Changing a minibinder against Psyc_0800, trial by trial

The target was the YcgL domain-containing protein Psyc_0800 from Psychrobacter arcticus.

Target sequence: MHCDIYKFLKHDDMYIYIARPDYPNDTDEIKDWLGVLPKDFRAGLGRSKFVMHLDLATTPALARVDKEEVLAKLASQGYFVQLPPQDVMRRQAELHARESQDSIYNT

Starting binder sequence: SLSEIARAYHERFGGDAYVVEKDDRSLVALIRRDPDSPLGYAFGVLYNDRLEPVGKVPSVEALLEFAADQFGVSVSEFRQ

Computed backbone of the complex, before any changes:
Amino acid sequence: MHCDIYKFLKHDDMYIYIARPDYPNDTDEIKDWLGVLPKDFRAGLGRSKFVMHLDLATTPALARVDKEEVLAKLASQGYFVQLPPQDVMRRQAELHARESQDSIYNT
Amino acid sequence: SLSEIARAYHERFGGDAYVVEKDDRSLVALIRRDPDSPLGYAFGVLYNDRLEPVGKVPSVEALLEFAADQFGVSVSEFRQ
Repeated sequence: MHCDIYKFLKHDDMYIYIARPDYPNDTDEIKDWLGVLPKDFRAGLGRSKFVMHLDLATTPALARVDKEEVLAKLASQGYFVQLPPQDVMRRQAELHARESQDSIYNT
Repeated sequence: SLSEIARAYHERFGGDAYVVEKDDRSLVALIRRDPDSPLGYAFGVLYNDRLEPVGKVPSVEALLEFAADQFGVSVSEFRQ
């Protein structure tokens, strides 16, 4: 599976993968590749920037995502959203802190 | 070694290697010009001694920015 990777100016460290299932036969197409995204989700992203073209078939591993999950999402919905790792780690730390303090604050 | 990996890539593909280490892991980003690509560059990642290209990118900067974000480092931490 070939894909294109985009980032968005308002959303640091988030990446969106867009499936290119007909690559390279679709190389000359002029189309709205981000049109596969759900309309309400896309409306919140703002201005995009192209990052790269990736061939997942020859990619042995992805740094912060499960390759099999990416392939499944590209096949089922045509896109995959990679959330920021720091944001995920920060939220996990916040949840642990809140769990430690909930007995005090919820009385 | 990382120097041996970079030399081998240059000898085999005529390209450049950029390397970063964090904790007990390393990332090797391998890039070469690709005159057949409208983007201009082909790149690969070294994994289990595999040196195959895995994508296309418009510049070295674009590759390193993506790789840095994925590896949790800054672009300045890559060594050539």

All structures, and all judgments of whether a change helped, harmed or preserved binding, were computed rather than measured.

1. Changing valine 54 to arginine left a weaker predicted binder than the starting design, which remained the reference, the best design so far. On the binder's fourth strand, Val54 had made a backbone-to-backbone hydrogen bond with target Asp55 and rested against target Thr59. The variant could not be placed reliably on the target. A long, charged side chain may suit this strand pairing less well than compact valine.

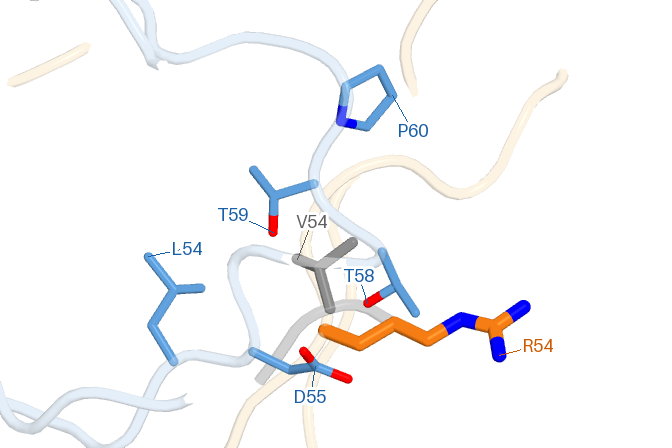
Valine 54 to arginine near target Asp55 and Thr59, with the old side chain gray, the new one orange and target residues blue. In every panel, a dashed line is a polar contact in that particular model; only those that persist from model to model count as bonds in the text.

2. After changing serine 3 to threonine, valine 54 to arginine and valine 75 to alanine, predicted binding was far worse than that of the reference. Binder loop residues Ser3 and Val75 had made no lasting target contact, and no dependable complex emerged. Arg54 had already hurt alone, and the loop changes may have added indirect damage.

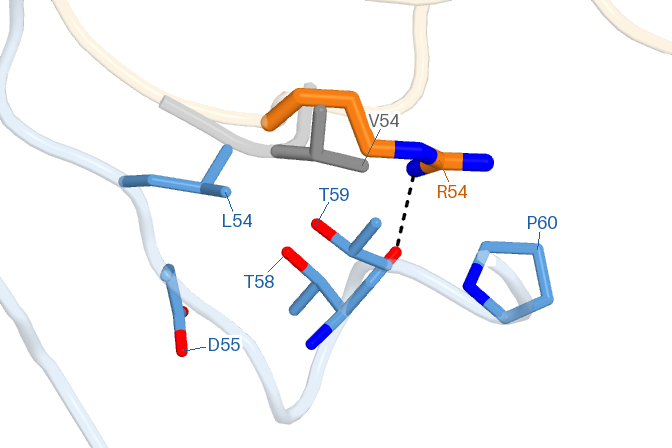
Valine 54 to arginine beside target Leu54, Asp55 and Thr59.

3. With phenylalanine 43 to arginine, glutamate 65 to phenylalanine and glycine 72 to threonine, predicted binding weakened greatly. Phe43, on the binder's third strand, had lain against target Met52. Binder Glu65 had only grazed target Tyr15 and Lys49, as Gly72 had target Arg64. Putting a charge into a hydrophobic contact was a plausible cause, but the new arrangement was uncertain and no change was isolated.

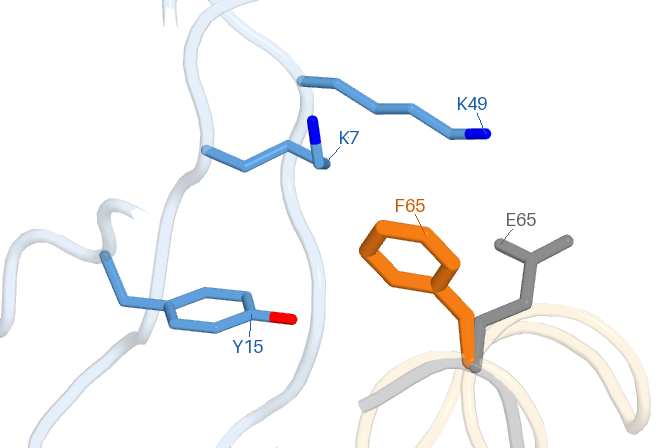
Glutamate 65 to phenylalanine near target Lys7, Tyr15 and Lys49.

4. As for leucine 2 to proline, glycine 44 to proline and lysine 56 to glutamate, the design ended up with far worse predicted binding. Of these binder residues, only Lys56 had steadily engaged the target, pairing backbones with its His53 and leaning against it. No trustworthy placement was found. Proline lacks a backbone amide hydrogen, so Pro44 may have disrupted the binder's third strand.

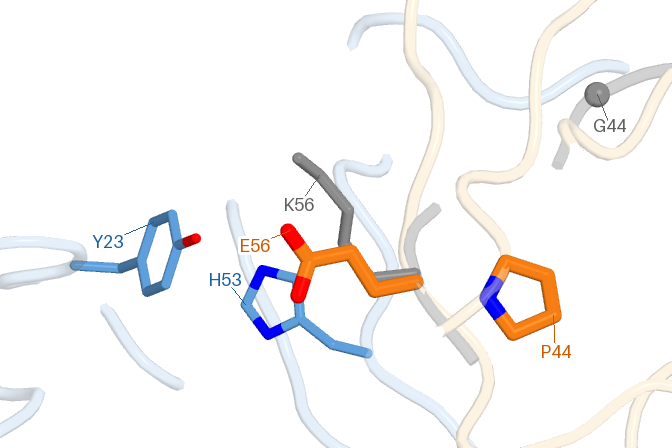
Lysine 56 to glutamate and glycine 44 to proline, with target Tyr23 and His53.

5. Changing aspartate 36 to arginine, tyrosine 47 to aspartate and lysine 56 to glutamate left a far stronger predicted binder, which became the reference. Binder Arg36 made no steady contact, Asp47 still met target Pro60, and binder Glu52 joined it there. Glu56 kept the backbone bond to target His53 but lost the packing. These small shifts did not explain so large a gain, though the result suggested that the prolines had been the trouble in trial 4.

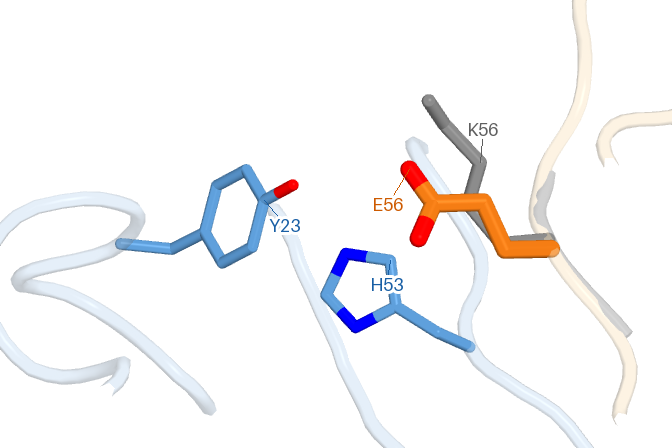
Lysine 56 to glutamate beside target Tyr23 and His53.

6. After changing arginine 12 to glutamate, glutamate 52 to valine and proline 53 to tyrosine, predicted binding was on par with that of the reference, which was kept. Binder position 12 stayed out of contact, while Val52 moved from target Pro60 to Leu62 and Ala63. Tyr53 traded target Thr58 for Leu54, Leu62 and Ala63, hydrogen bonding to the Ala63 backbone. Losses may have offset this, since binder Val45 and Asp47 let go of target Pro60.

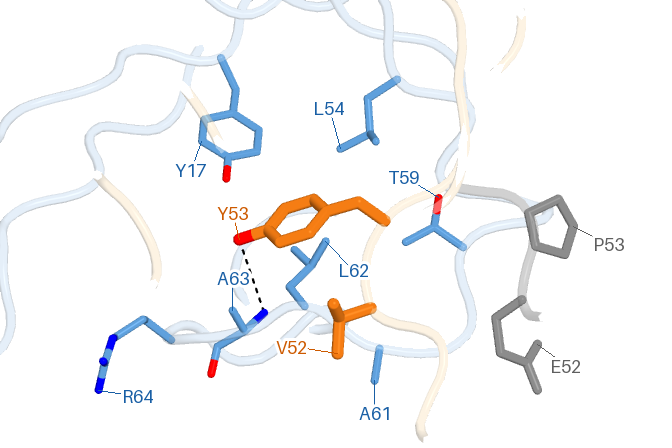
Proline 53 to tyrosine and glutamate 52 to valine near target Leu54, Leu62 and Ala63, with the old binder overlaid on the new pose.

7. With proline 53 to tyrosine alone, predicted binding weakened slightly. The ring again reached target Leu54, Leu62 and Ala63, and a hydrogen bond to Ala63 replaced the one to target Thr58. Binder Leu51 gained contact with target Pro60, but binder Val45, Asp47 and Glu52 lost it. The larger side chain apparently cost its neighbors a little more than it supplied.

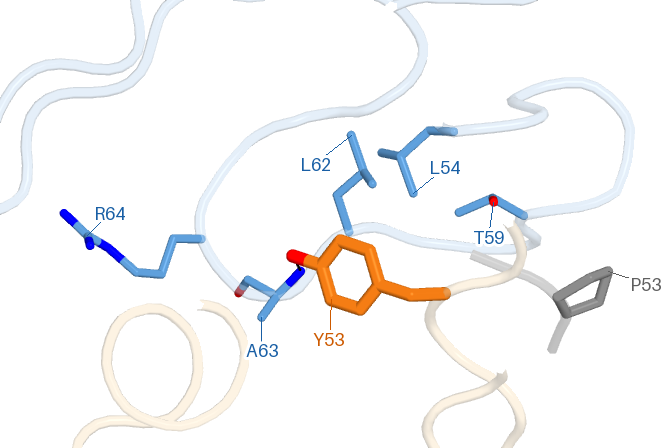
Proline 53 to tyrosine near target Leu54, Leu62 and Ala63, with the old binder overlaid on the new pose.

8. Changing proline 53 to glutamine left a slightly stronger predicted binder and was carried forward. Gln53 kept its backbone hydrogen bond to target Thr58 without proline's packing there. Binder Val54 gained contact with target Leu54, while binder Glu52 left target Pro60. A less constrained backbone may have let the strand settle better.

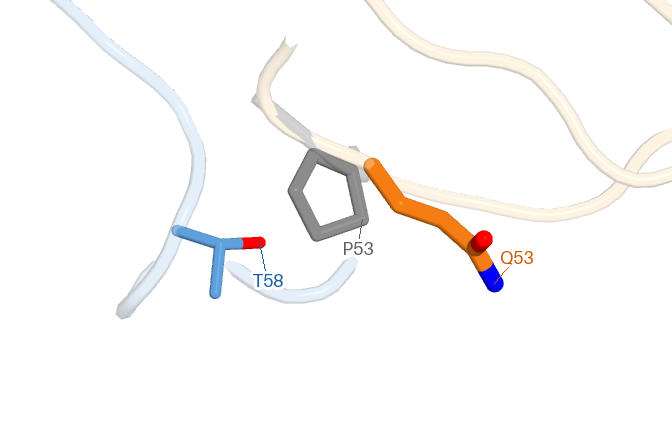
Proline 53 to glutamine beside target Thr58.

9. After changing leucine 51 to proline, glutamine 53 to tyrosine and phenylalanine 71 to tyrosine, predicted binding was better than that of the reference, and all three were adopted. Pro51 met target Pro60, where leucine had made no steady contact. Tyr53 left target Thr58 for Leu54, Leu62 and Ala63, and Tyr71, on the binder's second helix, firmed up a marginal contact with Ala63. Binder Glu52 also reached target Ala61, and binder Val54 added a backbone hydrogen bond to target Thr59. Given trial 7, any benefit from Tyr53 probably depended on its companions.

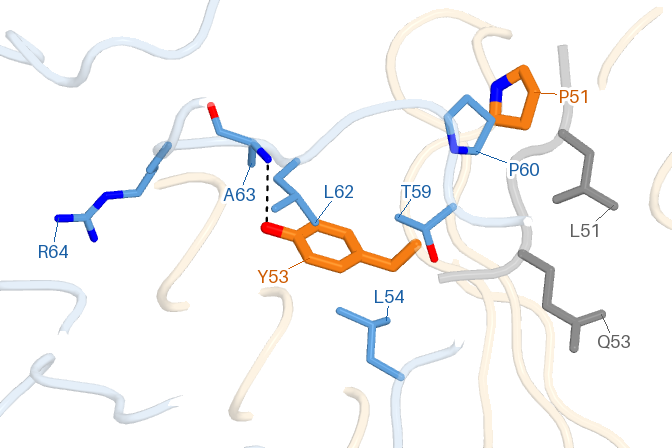
Glutamine 53 to tyrosine and leucine 51 to proline near target Pro60, Leu62 and Ala63, with the old binder overlaid on the new pose.

10. With tyrosine 9 to phenylalanine, predicted binding weakened. Neither residue, on the binder's first helix, made steady target contact. Elsewhere, binder Glu52 lost target Ala61, while binder Phe43 and Glu56 gained packing against target Leu54 and His53. The contacts did not explain the decline, although the missing hydroxyl might have supported the binder's own fold.

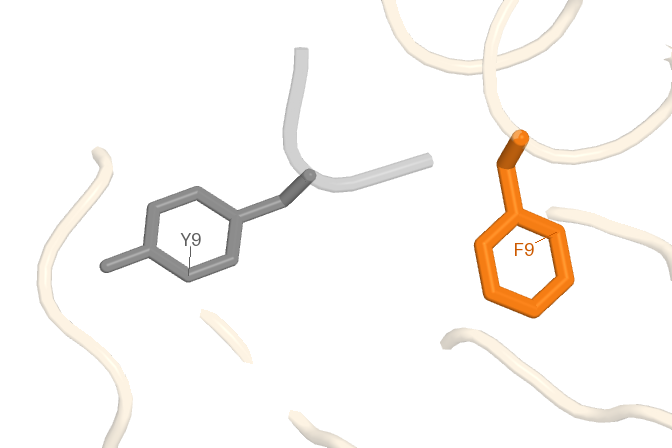
Tyrosine 9 to phenylalanine, with the old binder overlaid on the new pose and no target residue near enough to draw.

11. As for aspartate 24 to glycine, proline 51 to glutamate and tyrosine 53 to alanine, the design was predicted to bind about as well as before, and the reference stood. Binder position 24 made no contact, and Glu51 still rested on target Pro60. Ala53 lost the ring's packing and hydrogen bond, merely brushing target Leu54 and the nearby loop. Tyr53 therefore seemed dispensable, at least in this combination.

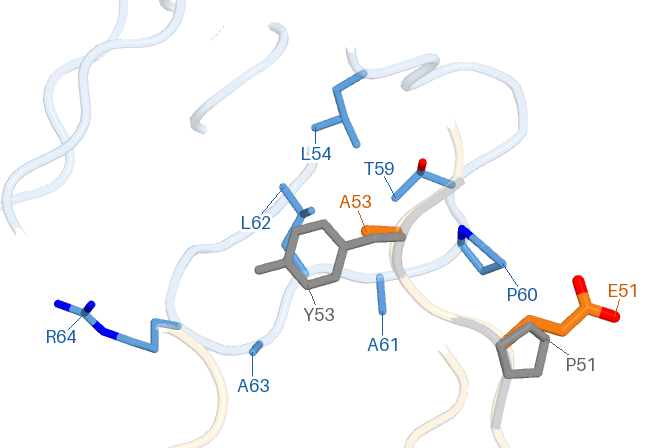
Tyrosine 53 to alanine and proline 51 to glutamate near target Leu54, Pro60 and Leu62.

12. Changing aspartate 47 to leucine, tyrosine 53 to serine and glutamine 70 to methionine left a far weaker predicted binder. Binder position 47 stayed out of contact, and Ser53 only skimmed the target. On the second helix, Met70 replaced a hydrogen bond to target Gln82 with packing against target Tyr15, Ala63, Arg64 and Gln82. Since a small residue at 53 had just been tolerated, that lost bond was a reasonable suspect, though unproven.

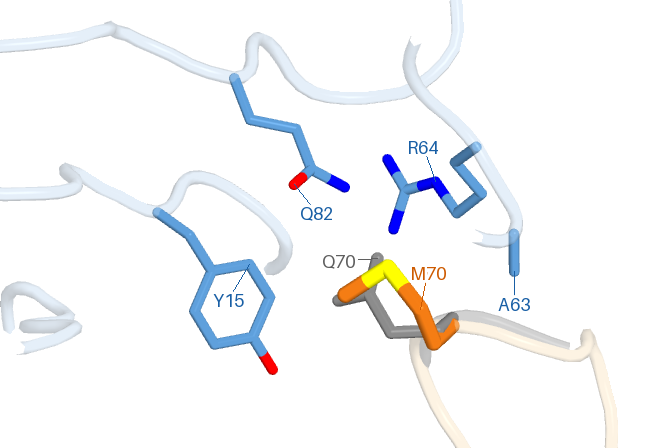
Glutamine 70 to methionine among target Tyr15, Ala63, Arg64 and Gln82.

13. After changing alanine 62 to arginine, predicted binding matched that of the reference, which was retained. Ala62, on the binder's second helix, had scarcely reached target Val51. Arginine hydrogen bonded to the backbone of target Phe50 and lay along target Lys49, bringing two positive charges together. Their repulsion may have canceled the benefit of the new contacts.

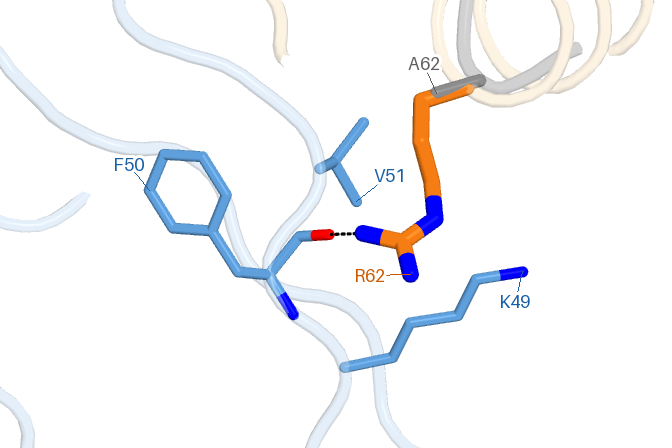
Alanine 62 to arginine beside target Lys49, Phe50 and Val51.

14. With aspartate 47 to valine, proline 58 to tyrosine and phenylalanine 66 to isoleucine, predicted binding weakened sharply. Binder position 47 remained out of contact, and Tyr58 kept the loop's contact with target Phe50. Phe66, on the second helix, had spanned target Ile5, Tyr15, Val51 and Met52, whereas isoleucine missed Ile5. Poorer filling of this hydrophobic patch probably contributed, though binder Pro51 and Glu52 also slipped off target Pro60 and Ala61.

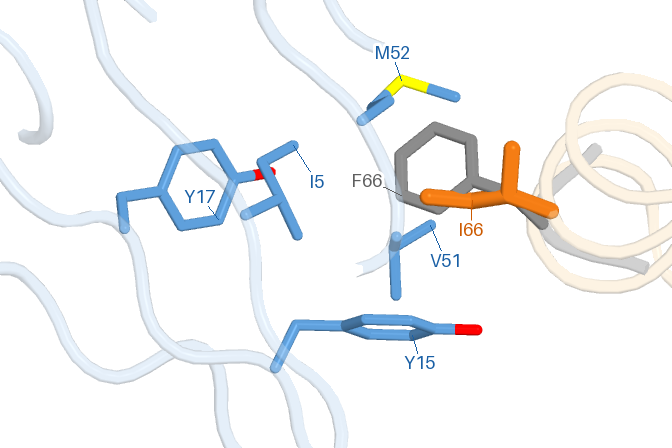
Phenylalanine 66 to isoleucine among target Ile5, Tyr15, Val51 and Met52.

15. As for aspartate 47 to tryptophan, glutamate 52 to glutamine and tyrosine 71 to phenylalanine, predicted binding ended up about the same, so the reference stayed. Trp47 reached target Pro60 and Ala61, which aspartate had not, and Gln52 shifted from Ala61 to Pro60. Phe71 lost target Ala63, and binder Tyr53 moved from target Leu54 and Leu62 to Asp55 and Thr58. This target loop seemed to accept different arrangements about equally.

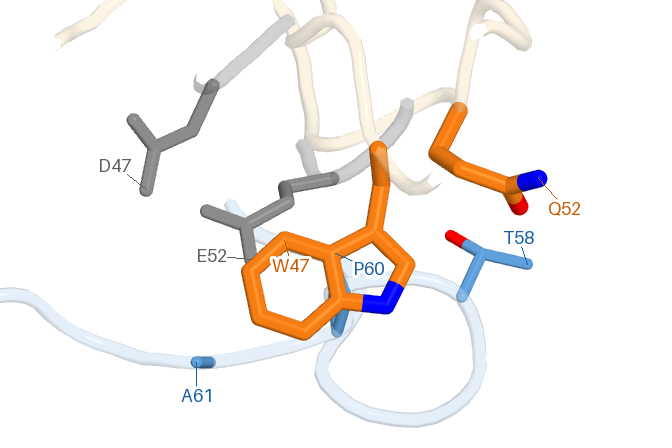
Glutamate 52 to glutamine and aspartate 47 to tryptophan near target Thr58, Pro60 and Ala61, with the old binder overlaid on the new pose.

16. Changing arginine 12 to alanine, proline 51 to leucine and glutamate 52 to valine left a weaker predicted binder. Binder position 12 again made no contact. Pro51 and Glu52 had rested against target Pro60 and Ala61, but their replacements made only glancing contact. A looser fit may have been responsible, although an indirect effect of Ala12 could not be excluded.

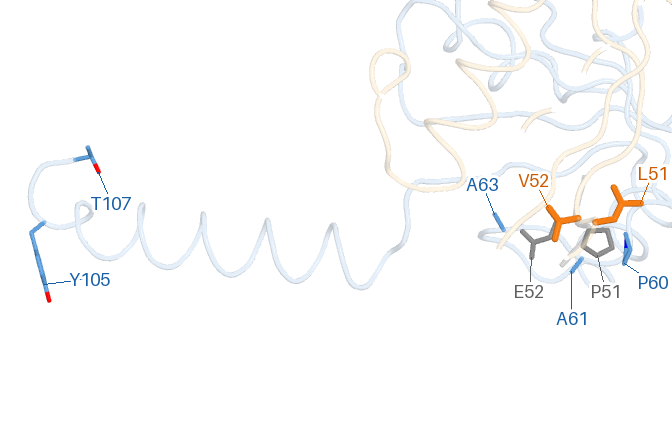
Glutamate 52 to valine and proline 51 to leucine near target Pro60, Ala61 and Ala63.

17. After changing leucine 39 to serine, phenylalanine 43 to arginine and glutamate 56 to threonine, predicted binding was far worse than that of the reference. Thr56 preserved the backbone pairing with target His53. However, Ser39 lost the binder loop's contacts with target Phe50 and His53, and Arg43 lost target Met52. Stripping hydrophobic cover from this target strand was the likely cause, consistent with trial 3, though neither trial isolated Arg43.

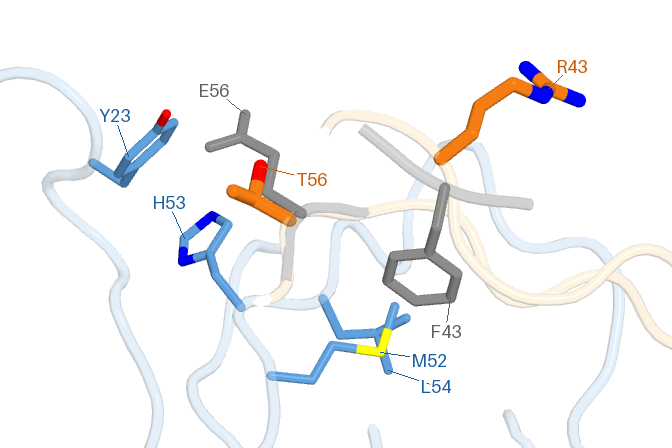
Glutamate 56 to threonine and phenylalanine 43 to arginine near target Met52, His53 and Leu54.

18. With phenylalanine 66 to methionine, predicted binding weakened. Met66 retained target Val51 and Met52 but lost target Ile5 and Tyr15. This single change supported the reading of trial 14: a broad, rigid ring seemed to bridge the patch better than either a branched or a flexible hydrophobic side chain.

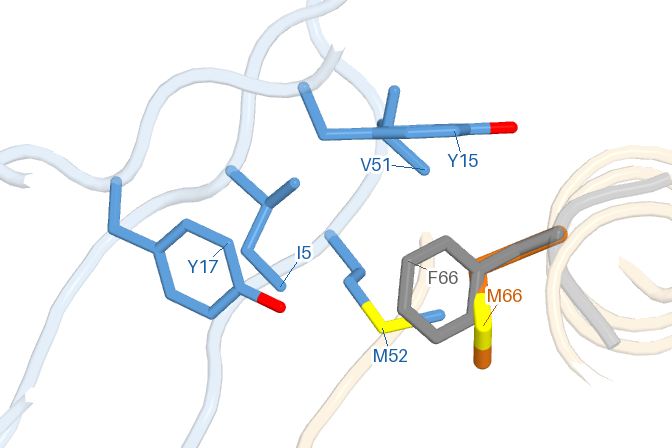
Phenylalanine 66 to methionine among target Ile5, Tyr15, Val51 and Met52.

The best design overall came from trial 9, with a confidently modelled interface and far better predicted binding than the start. It carried aspartate 36 to arginine, tyrosine 47 to aspartate, leucine 51 to proline, proline 53 to tyrosine, lysine 56 to glutamate and phenylalanine 71 to tyrosine.

Final binder sequence: SLSEIARAYHERFGGDAYVVEKDDRSLVALIRRDPRSPLGYAFGVLDNDRPEYVGEVPSVEALLEFAADQYGVSVSEFRQ

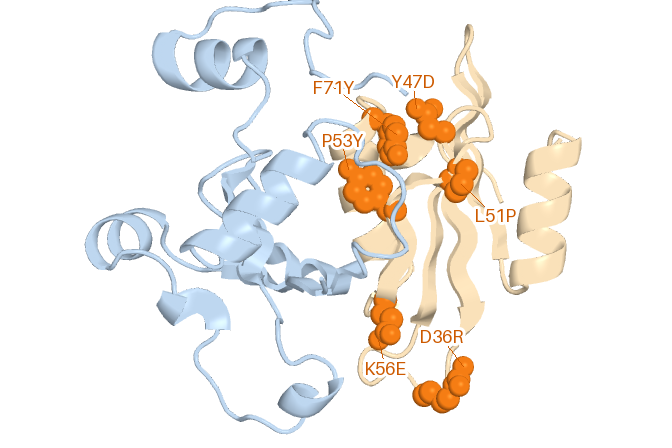
The final complex, with the target pale blue, the binder pale orange and side chains that differ from the start as orange spheres.

The predictions favored a binder strand that paired backbones with target His53 and Asp55, using valine rather than arginine at binder position 54. Hydrophobic side chains surrounded that pairing, with binder Leu39 and Pro58 on target Phe50, and binder Phe43 and Val57 on target Met52. The clearest packing preference was for the aromatic Phe66, across target Ile5, Tyr15, Val51 and Met52. Nearby, the favored design kept polar partners, with binder Glu65 forming a salt bridge to target Lys49, and binder Asp69 and Gln70 hydrogen bonding to target Tyr15 and Gln82.

Along the target loop from Thr58 to Ala63, the predictions favored binder Pro51, Tyr53 and Tyr71 together, though other combinations did about as well. Binder Arg36, Asp47 and Glu56 likewise earned credit only as a group. The predictions argued directly against Arg54, Met66 and Phe9 in the binder. Less certainly, because these changes came with others, they argued against polar residues at 39 and 43, proline at 44, and giving up the hydrogen bond of Gln70 for extra packing.